The starting design is an antibody Fv modelled against cysteine dioxygenase from Rhabditida. It sits on a largely helical, strongly acidic patch near the N-terminus of the target sequence. All structures and binding outcomes here are computational estimates, and none has been measured.

Target: MDTLIRKLREIFEDDEIDIDEVRLLLESYSSCKADWKKYAHFDPHKYTRNLVDRGNGKYNLMILCWAPGLGSNIHDHTNSHCFVKVLDGTLRESRFAWPETEDTVPMKQISQTDALTNDVTYMSDELGLHRMENPSHVENAVSLHLYIPPYQDCQIFDQRTGVKQTCTVTFYTKYGRKVDYRGSKEGKLKHVDTSGPSICGSSHHSASG

Starting Fv: VH: EVKLLESGPGLVAPSESLSITCTISGFSLTRYGVSWIRQPPGKGLEWLGVIGKDGDTYFNSLFKSRLSITRDNSKSQVFLEMDSLQTDDTAMYYCAKVNLLGALSYWGQGTSVTVSS VL: EIVMTQSPKFMSTSIGDRVNITCKATQNIGEYLTWYQQKPGQSPQALIFLAKIQSTGVPARFTGSGSGTDFTLTINNVKSEDLADYFCLQHSSGPSTFGSGTKLEIK

Co-folded model of the target and the binder:
Amino acid sequence: MDTLIRKLREIFEDDEIDIDEVRLLLESYSSCKADWKKYAHFDPHKYTRNLVDRGNGKYNLMILCWAPGLGSNIHDHTNSHCFVKVLDGTLRESRFAWPETEDTVPMKQISQTDALTNDVTYMSDELGLHRMENPSHVENAVSLHLYIPPYQDCQIFDQRTGVKQTCTVTFYTKYGRKVDYRGSKEGKLKHVDTSGPSICGSSHHSASG
Amino acid sequence: EVKLLESGPGLVAPSESLSITCTISGFSLTRYGVSWIRQPPGKGLEWLGVIGKDGDTYFNSLFKSRLSITRDNSKSQVFLEMDSLQTDDTAMYYCAKVNLLGALSYWGQGTSVTVSS
Amino acid sequence: EIVMTQSPKFMSTSIGDRVNITCKATQNIGEYLTWYQQKPGQSPQALIFLAKIQSTGVPARFTGSGSGTDFTLTINNVKSEDLADYFCLQHSSGPSTFGSGTKLEIK
């Protein structure tokens, strides 16, 4: 993990980002639980987002933990590159086309692929929208996510209607430590890595598809 | 955008020396190495050597006695020197970016060198 | 030094065919093998990194497989634009070494 972060930071020192180099770096990393277990924090009711590195503001590197059957909403990536590497278990990626009309029509699924441990996937808004889910009823899944550049807001989509809603992404942990919301209903959202009461994340409905 | 461009003399007399400049843009020589490769007419690729991000060099043993690779980081340039050229050193000469995994990810267009009396 | 044995040296094929090109290493190189395509009059371009990872913009009909010592580049549904020389490169240990090349001709 530390070597991966160091090499990522080297790639982002240059004026232009070499996306092939980023992909290859992720592909060359062999998952080792000892490397990432300190970031892996599960919630039984929703997938979790666990920040690993911010790369001087040029990217967000994070680990997502997926208890059995959990999944995300269909979402965009806010003009960011999205790499996903499976660190443990299996993740199912369902891809969708952007809604073509203002009318409320069901979203068209264009593909579904299962990513196995050590597989790397790539998504951008040019390629469309996606949902990620843990298809197992018994096993956890863990994935490494890299977003270039970072974003705080994304659009989530209702599969039945294509209606979009803005969602603020939040973190369950940062650098291996849980974010503390105690002290008020708004949480103690000091200037350090605050999260809004956003719904950007898993729900029981996302996990069932 | 990653770019590499070779510039060389074109024609060299036998027993003379070759000097080729590789001018790079879109990456830093302090983070990535540059390799030199040649291709004789109608033949395969021959790896000549590399200068690493730390300035260390490594050469193909067949050419080691007559090769030198140097760089000027401030000018984004890498230099290939080869001594005692013979007619079988006639080839297209390339420089290429060495990625973090050691692969040659981006190549220059090459410069043709003919060794002829 | 690691010797890369590439075969065949020549292949003549028809549009729509499936082609396999192999590289064999004298030592275990893990997955540190890159496939290059060189079209006539051009410099080499990376096709497949890490034995199996397509470079950006490479058609899906180009696939790579293998690890350790035995590697295969597969071209499915060959097209006329696939007329080229193909090379493997091991970059596991120095000196890096190329396969001897495969010339692919289209009938």

Numbering is sequential along each chain and follows no antibody scheme. In CDR-H3, heavy-chain L100 rests against target K7, I11 and E21, and heavy-chain L101 against target L24 and S28. Light-chain F49, L50 and I53 also gather around target L24. Polar contacts surround this hydrophobic centre: heavy-chain R31 forms a salt bridge with target D14, heavy-chain K53 with target E10, and heavy-chain K97 with target D18 and E21. Light-chain S55 and T56 hydrogen-bond to target D20. Each mutant is made from, and compared with, the best design so far, called the parent sequence.

The first mutant is heavy-chain Y32E, in CDR-H1, where the tyrosine lies against target E21. With this substitution, predicted affinity falls sharply. No reliable pose emerges, but a carboxylate placed beside target E21 is likely to be repelled. The parent sequence is kept.

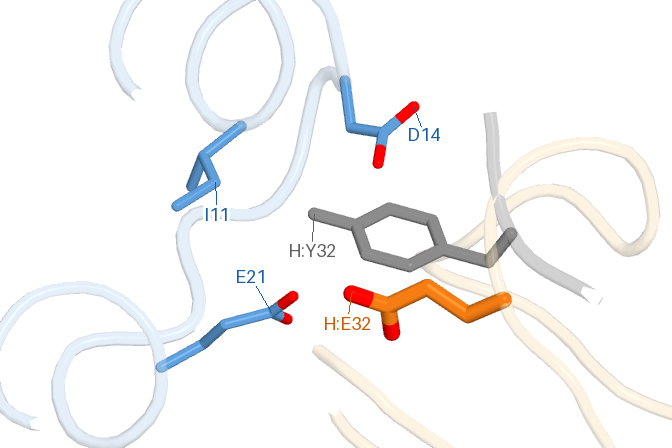
Heavy-chain Y32E with target I11, D14 and E21, showing the old side chain in gray, the new one in orange and target residues in blue. The close-ups each come from a single predicted structure, whose polar contacts are dashed; the text goes by what most predictions agree on, which may be fewer bonds.

Next comes heavy-chain R31Y + light-chain T56V. The CDR-H1 arginine touches target E10 and E13 and pairs with D14, while the CDR-L2 threonine hydrogen-bonds to target D20 and R23. This mutant's computed binding is weaker than that of the parent sequence, and its placement is uncertain. Losing either the charge or the hydroxyl could be responsible, and neither substitution is retained.

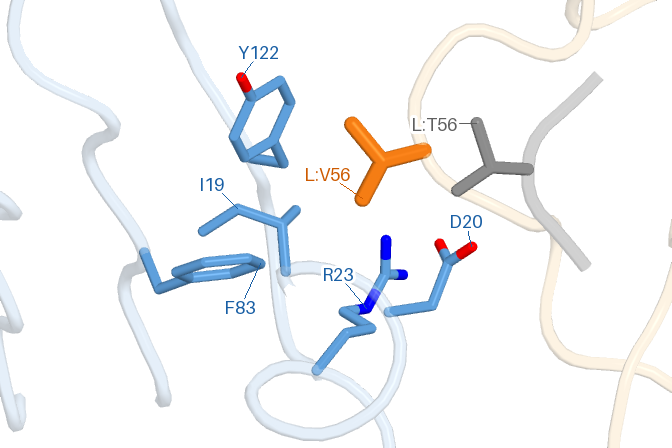
Light-chain T56V with target I19, D20, R23, F83 and Y122.

Light-chain I53V shortens a CDR-L2 side chain that contacts target R23, L24 and E27. Here the Fv ends up binding better in the prediction. Valine keeps target L24 and E27 and gives up R23. The smaller branched group may fit more comfortably, although the contacts alone do not explain the gain. The substitution enters the parent sequence.

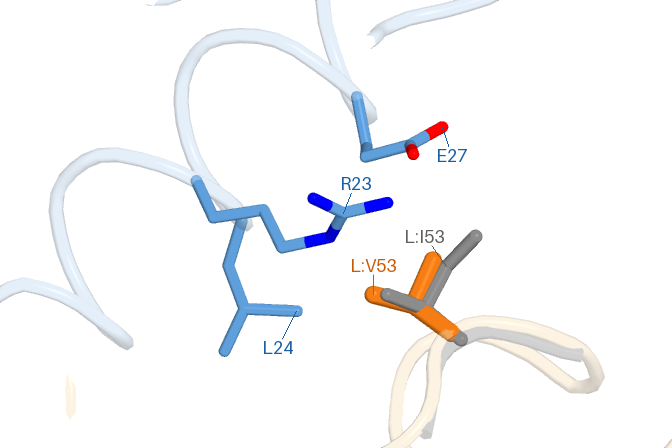
Light-chain I53V with target R23, L24 and E27.

Heavy-chain L100K puts a charge into CDR-H3, where leucine touches target I11 and E21 and hydrogen-bonds to E21 through its backbone. With lysine there, affinity is expected to drop steeply. The complex cannot be modelled with confidence. Despite the nearby acids, this spot probably needs a nonpolar group against target I11, and leucine stays.

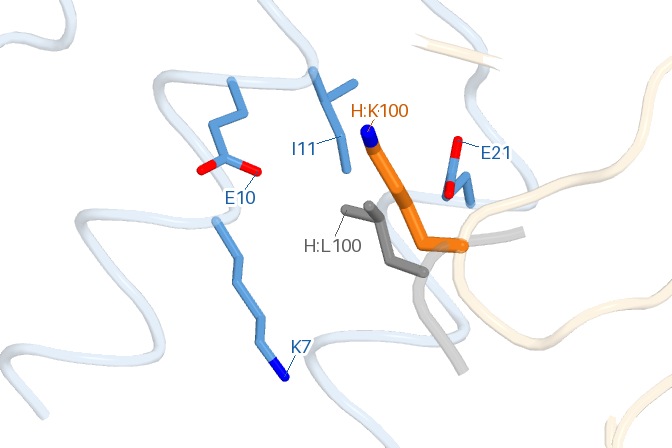
Heavy-chain L100K with target K7, E10, I11 and E21.

Light-chain P95I replaces a CDR-L3 proline that has no consistent contact with the target. Binding for this mutant is predicted to be weaker than for the parent sequence, so it is set aside. There is no dependable pose to explain the loss, though proline may help shape the loop or support the pairing of the two chains.

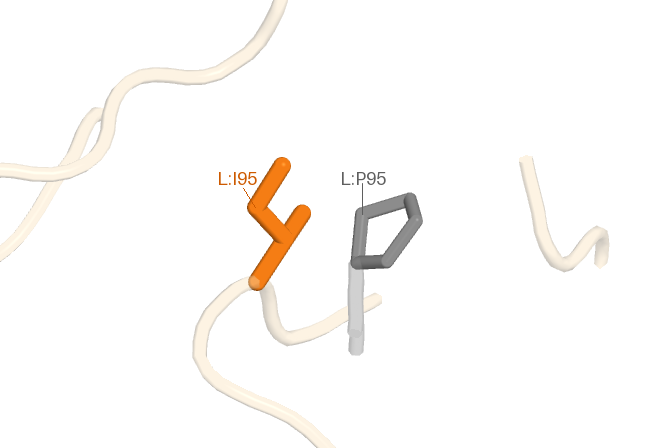
Light-chain P95I, with no target residue near enough to draw.

Light-chain L50Q introduces an amide in CDR-L2, where the leucine now meets target L24, E27 and S28. The modelled Fv ends up binding about as well as before. Glutamine retains only target L24. Elsewhere, light-chain F49 gains target D20, and light-chain T56 gains target I19 and Y122, while heavy-chain K53, L100 and L101 lose target E10, I11 and S28, respectively. These shifts may roughly cancel, and the parent sequence is unchanged.

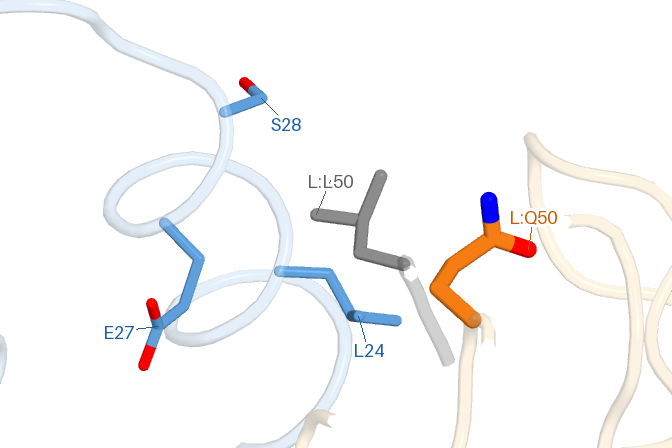
Light-chain L50Q with target L24, E27 and S28.

Heavy-chain S28E alters a CDR-H1 serine that only grazes target D14 in the parent sequence. With this change, affinity is predicted to decrease. Glutamate makes similarly marginal contact with target D14, so it probably brings negative charge toward an acidic surface with nothing to compensate. Serine is kept.

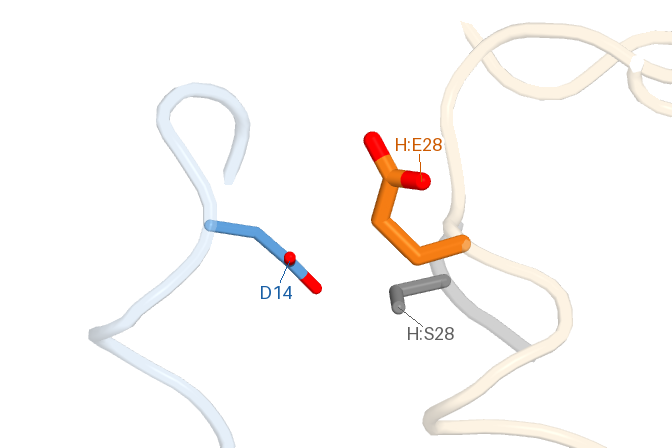
Heavy-chain S28E with target D14.

Heavy-chain Y106R exchanges the CDR-H3 tyrosine that hydrogen-bonds to target D18. The mutant's computed binding is weaker than that of the parent sequence, and no trustworthy pose results. Arginine could in principle pair with aspartate, so the loss suggests that the tyrosine's shape or hydrogen-bond geometry matters more here than charge. Tyrosine remains.

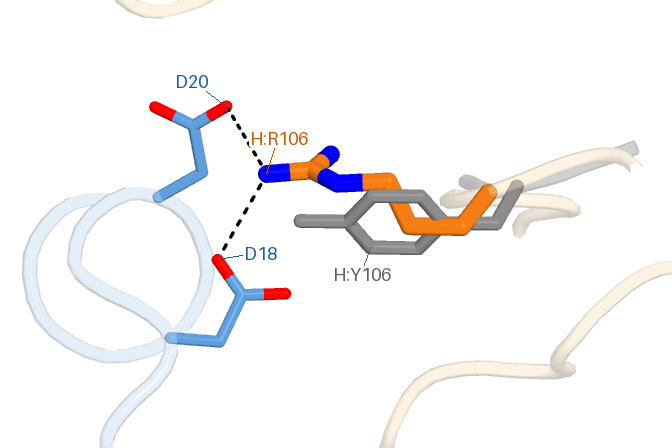
Heavy-chain Y106R with target D18 and D20.

Heavy-chain K53D reverses the charge of the CDR-H2 lysine paired with target E10. In this case the Fv is predicted to bind worse. Aspartate finds no lasting partner, and light-chain L50 also loses its contact with target E27. The broken salt bridge, perhaps compounded by repulsion, is the likely cause, and the mutant is dropped.

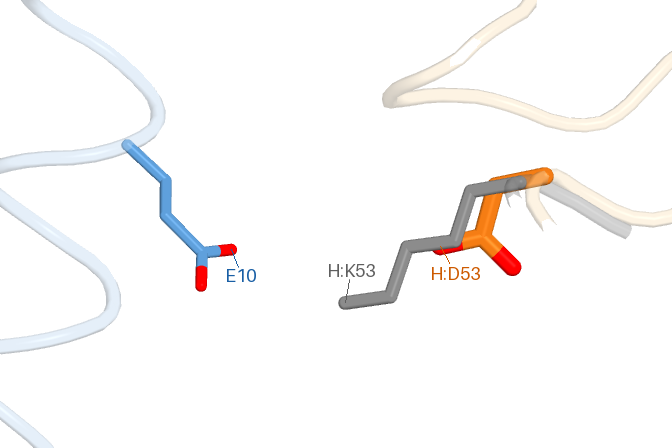
Heavy-chain K53D with target E10.

Heavy-chain L100R replaces the leucine lying against target I11 and E21. With arginine in its place, predicted affinity declines, and the parent sequence stands. The binding geometry is unresolved, but as with lysine, a long charged side chain seems poorly suited to this partly hydrophobic site.

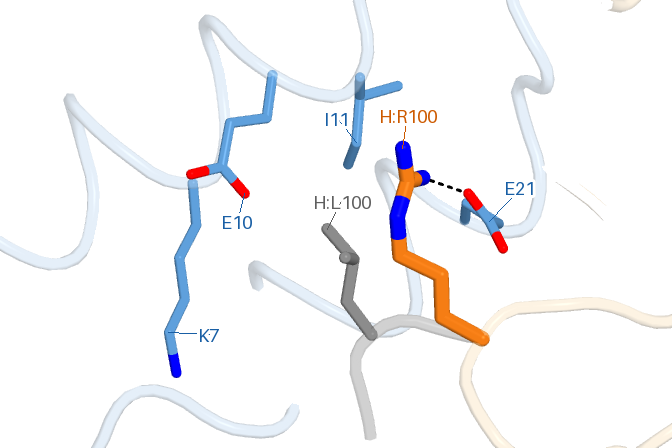
Heavy-chain L100R with target K7, E10, I11 and E21.

Heavy-chain L100V puts a shorter, beta-branched residue at the same site beside target I11 and E21. This mutant's modelled binding is stronger than that of the parent sequence. Valine preserves both contacts and the backbone hydrogen bond to target E21. Since the partners are unchanged, the gain may come from a neater fit or a less flexible loop. Valine is carried forward.

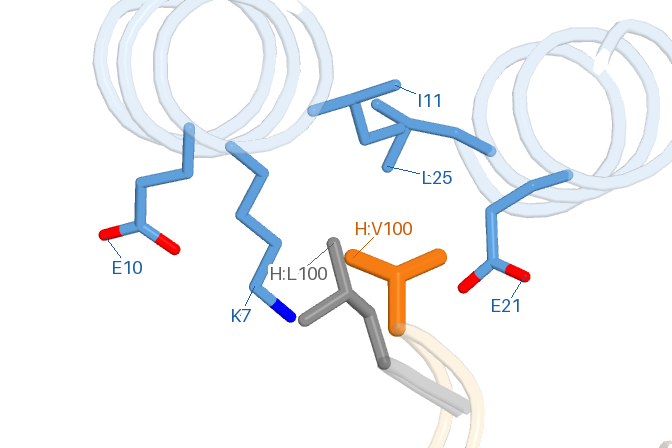
Heavy-chain L100V with target K7, E10, I11, E21 and L25.

Heavy-chain V100Y swaps that valine, with its contacts to target I11 and E21, for a large aromatic residue. The Fv ends up binding far worse in the calculation, with no credible pose. The ring probably needs more room than the site offers, and valine stays.

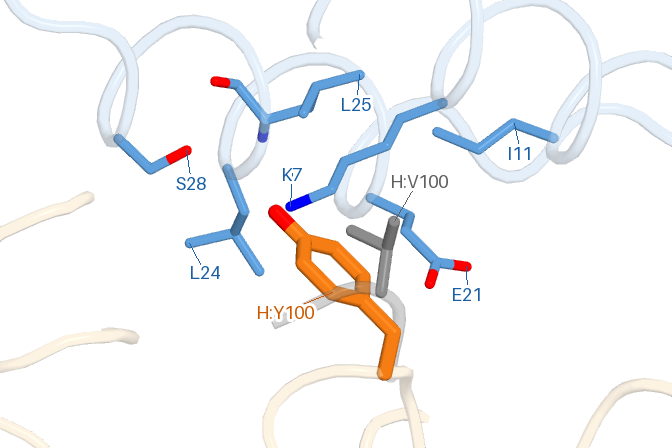
Heavy-chain V100Y with target K7, I11, E21, L24, L25 and S28.

Heavy-chain Y32R + light-chain Q54R changes the tyrosine resting on target E21 and a CDR-L2 glutamine with no regular target contact. With both substitutions, affinity is expected to increase. Heavy-chain R32 forms a salt bridge with target E21, while heavy-chain K97 loses its own bridge to that residue. Light-chain R54 has no stable partner in this model. The new pairing fits the poor prediction for glutamate at heavy-chain position 32, but either arginine could help attract the acidic patch, so the credit cannot be divided. Both join the parent sequence.

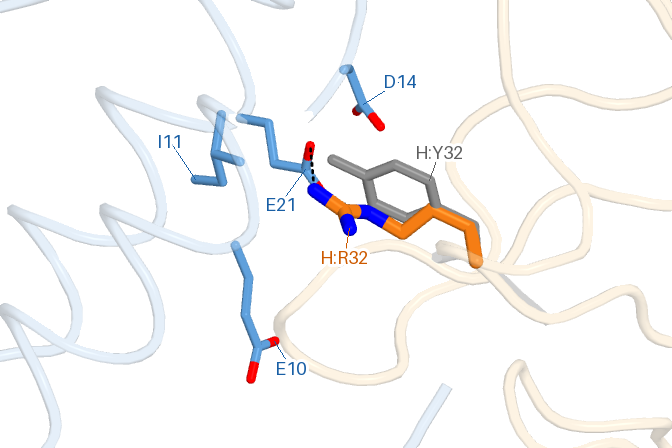
Heavy-chain Y32R with target E10, I11, D14 and E21, the old binder superimposed on the new pose.

Heavy-chain R31N + L101N places amides in CDR-H1 and CDR-H3. The arginine now lies against target E13 and D14, forms salt bridges with both and hydrogen-bonds to the E13 backbone, while the leucine covers target L24 and S28. Predicted binding for this mutant is much weaker than for the parent sequence, and the Fv cannot be placed reliably. Lost charge pairing, lost hydrophobic packing or both may be at work. Neither substitution is kept.

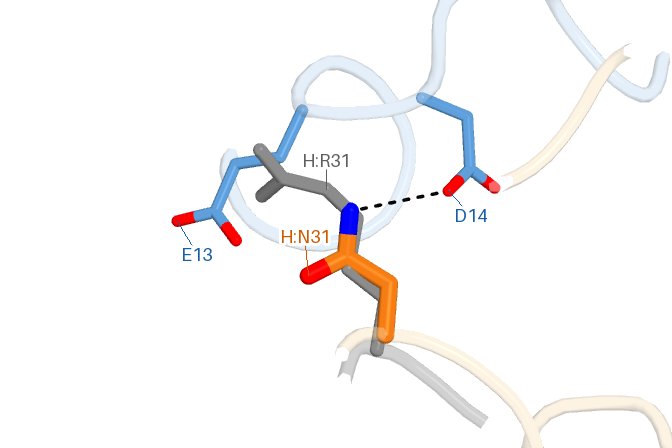
Heavy-chain R31N with target E13 and D14.

Heavy-chain R31H changes only that arginine, the partner of target E13 and D14. With histidine, the Fv is computed to bind better. The ring stays against both residues and hydrogen-bonds to target D14, although the salt bridges disappear. The contacts do not clearly account for the gain, but a compact polar ring may suit this edge better than a long flexible chain. Histidine enters the parent sequence.

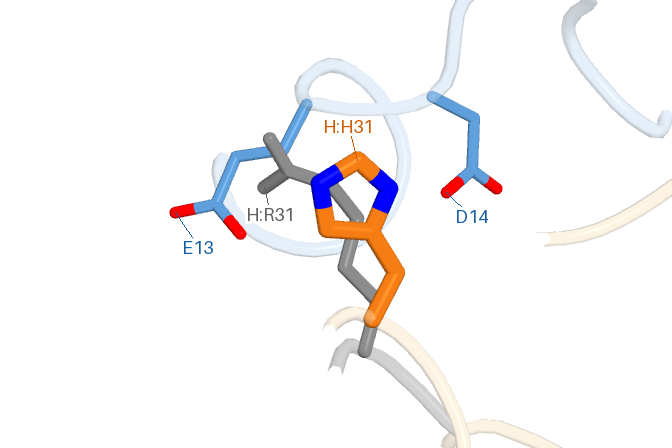
Heavy-chain R31H with target E13 and D14.

Heavy-chain V100A trims the valine, which by now nestles among target K7, I11, E21 and L25. With alanine, predicted affinity drops greatly. The backbone hydrogen bond to target E21 survives, but all the packing at this position is lost, probably leaving a gap. New hydrogen bonds from the backbones of heavy-chain E1 and S28 to target E16 and D14, respectively, and from heavy-chain H31 to target E13, do not compensate. Valine is retained.

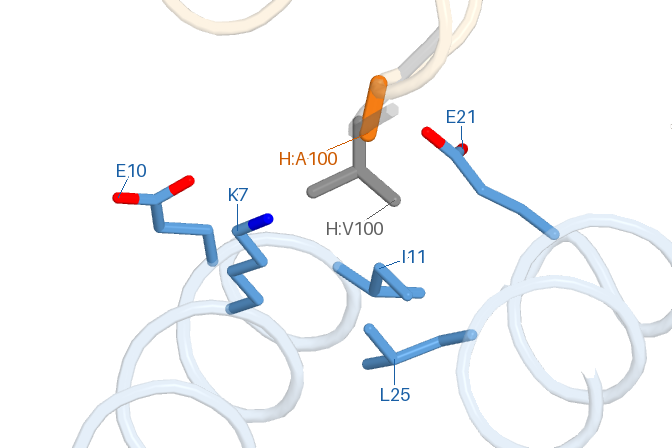
Heavy-chain V100A with target K7, E10, I11, E21 and L25.

Heavy-chain K53N replaces the lysine bridging to target E10 with a short neutral residue. This mutant's computed binding is weaker than that of the parent sequence. Asparagine makes no persistent target contact, although heavy-chain K97 gains a salt bridge with target D18. Together with the aspartate result, this suggests that the lysine's reach and positive charge are useful in themselves, and it stays.

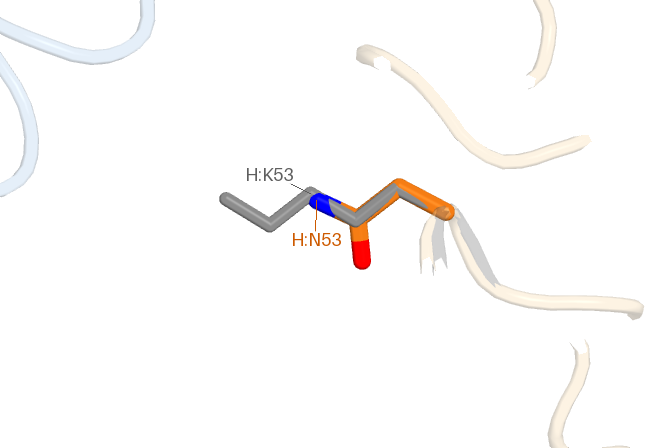
Heavy-chain K53N, with the old binder superimposed on the new pose and no target residue near enough to draw.

The best design overall carries heavy-chain R31H + Y32R + L100V and light-chain I53V + Q54R. It is predicted to bind far better than the starting Fv, and its interface is modelled with confidence.

Final Fv: VH: EVKLLESGPGLVAPSESLSITCTISGFSLTHRGVSWIRQPPGKGLEWLGVIGKDGDTYFNSLFKSRLSITRDNSKSQVFLEMDSLQTDDTAMYYCAKVNVLGALSYWGQGTSVTVSS VL: EIVMTQSPKFMSTSIGDRVNITCKATQNIGEYLTWYQQKPGQSPQALIFLAKVRSTGVPARFTGSGSGTDFTLTINNVKSEDLADYFCLQHSSGPSTFGSGTKLEIK

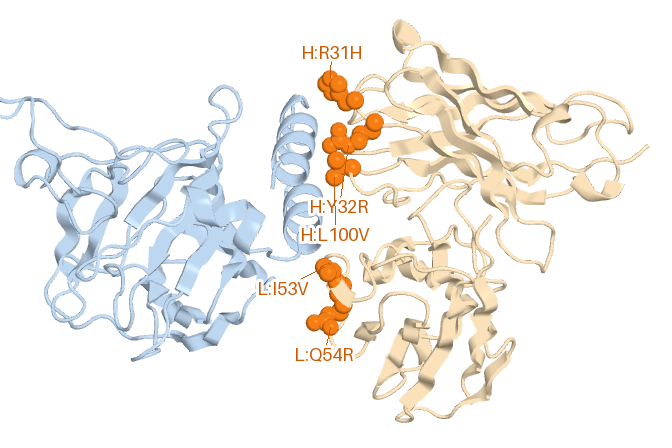
The whole final complex, with the target in pale blue, the binder in pale orange and side chains that differ from the start as orange spheres.

The predictions favor a closely fitted hydrophobic centre. Heavy-chain position 100 does best with valine, which packs among target K7, I11, E21 and L25 while its backbone hydrogen-bonds to E21. Leucine is tolerated, alanine appears too small, tyrosine too large, and lysine and arginine ill-suited. Alongside it, heavy-chain L101 and light-chain F49, L50 and V53 cover the surface formed by target L24, E27 and S28. Valine is preferred to isoleucine at light-chain position 53, and light-chain position 50 also accepts glutamine.

Around that centre, the predictions favor well-placed partners for the target's acids: heavy-chain K53 for target E10, heavy-chain R32 for target D14 and E21, and heavy-chain H31 against target E13 and D14. Hydrogen bonds link heavy-chain Y106 to target D18 and light-chain T56 to target D20. Light-chain R54, tested only together with heavy-chain R32, reaches target R23 through its backbone in the final model. Acidic residues at heavy-chain positions 28, 32 and 53 are best avoided, and light-chain P95 is best kept. Positive charge is not favored everywhere, even on this acidic patch, since arginine fares worse than histidine at heavy-chain position 31, leucine at 100 and tyrosine at 106.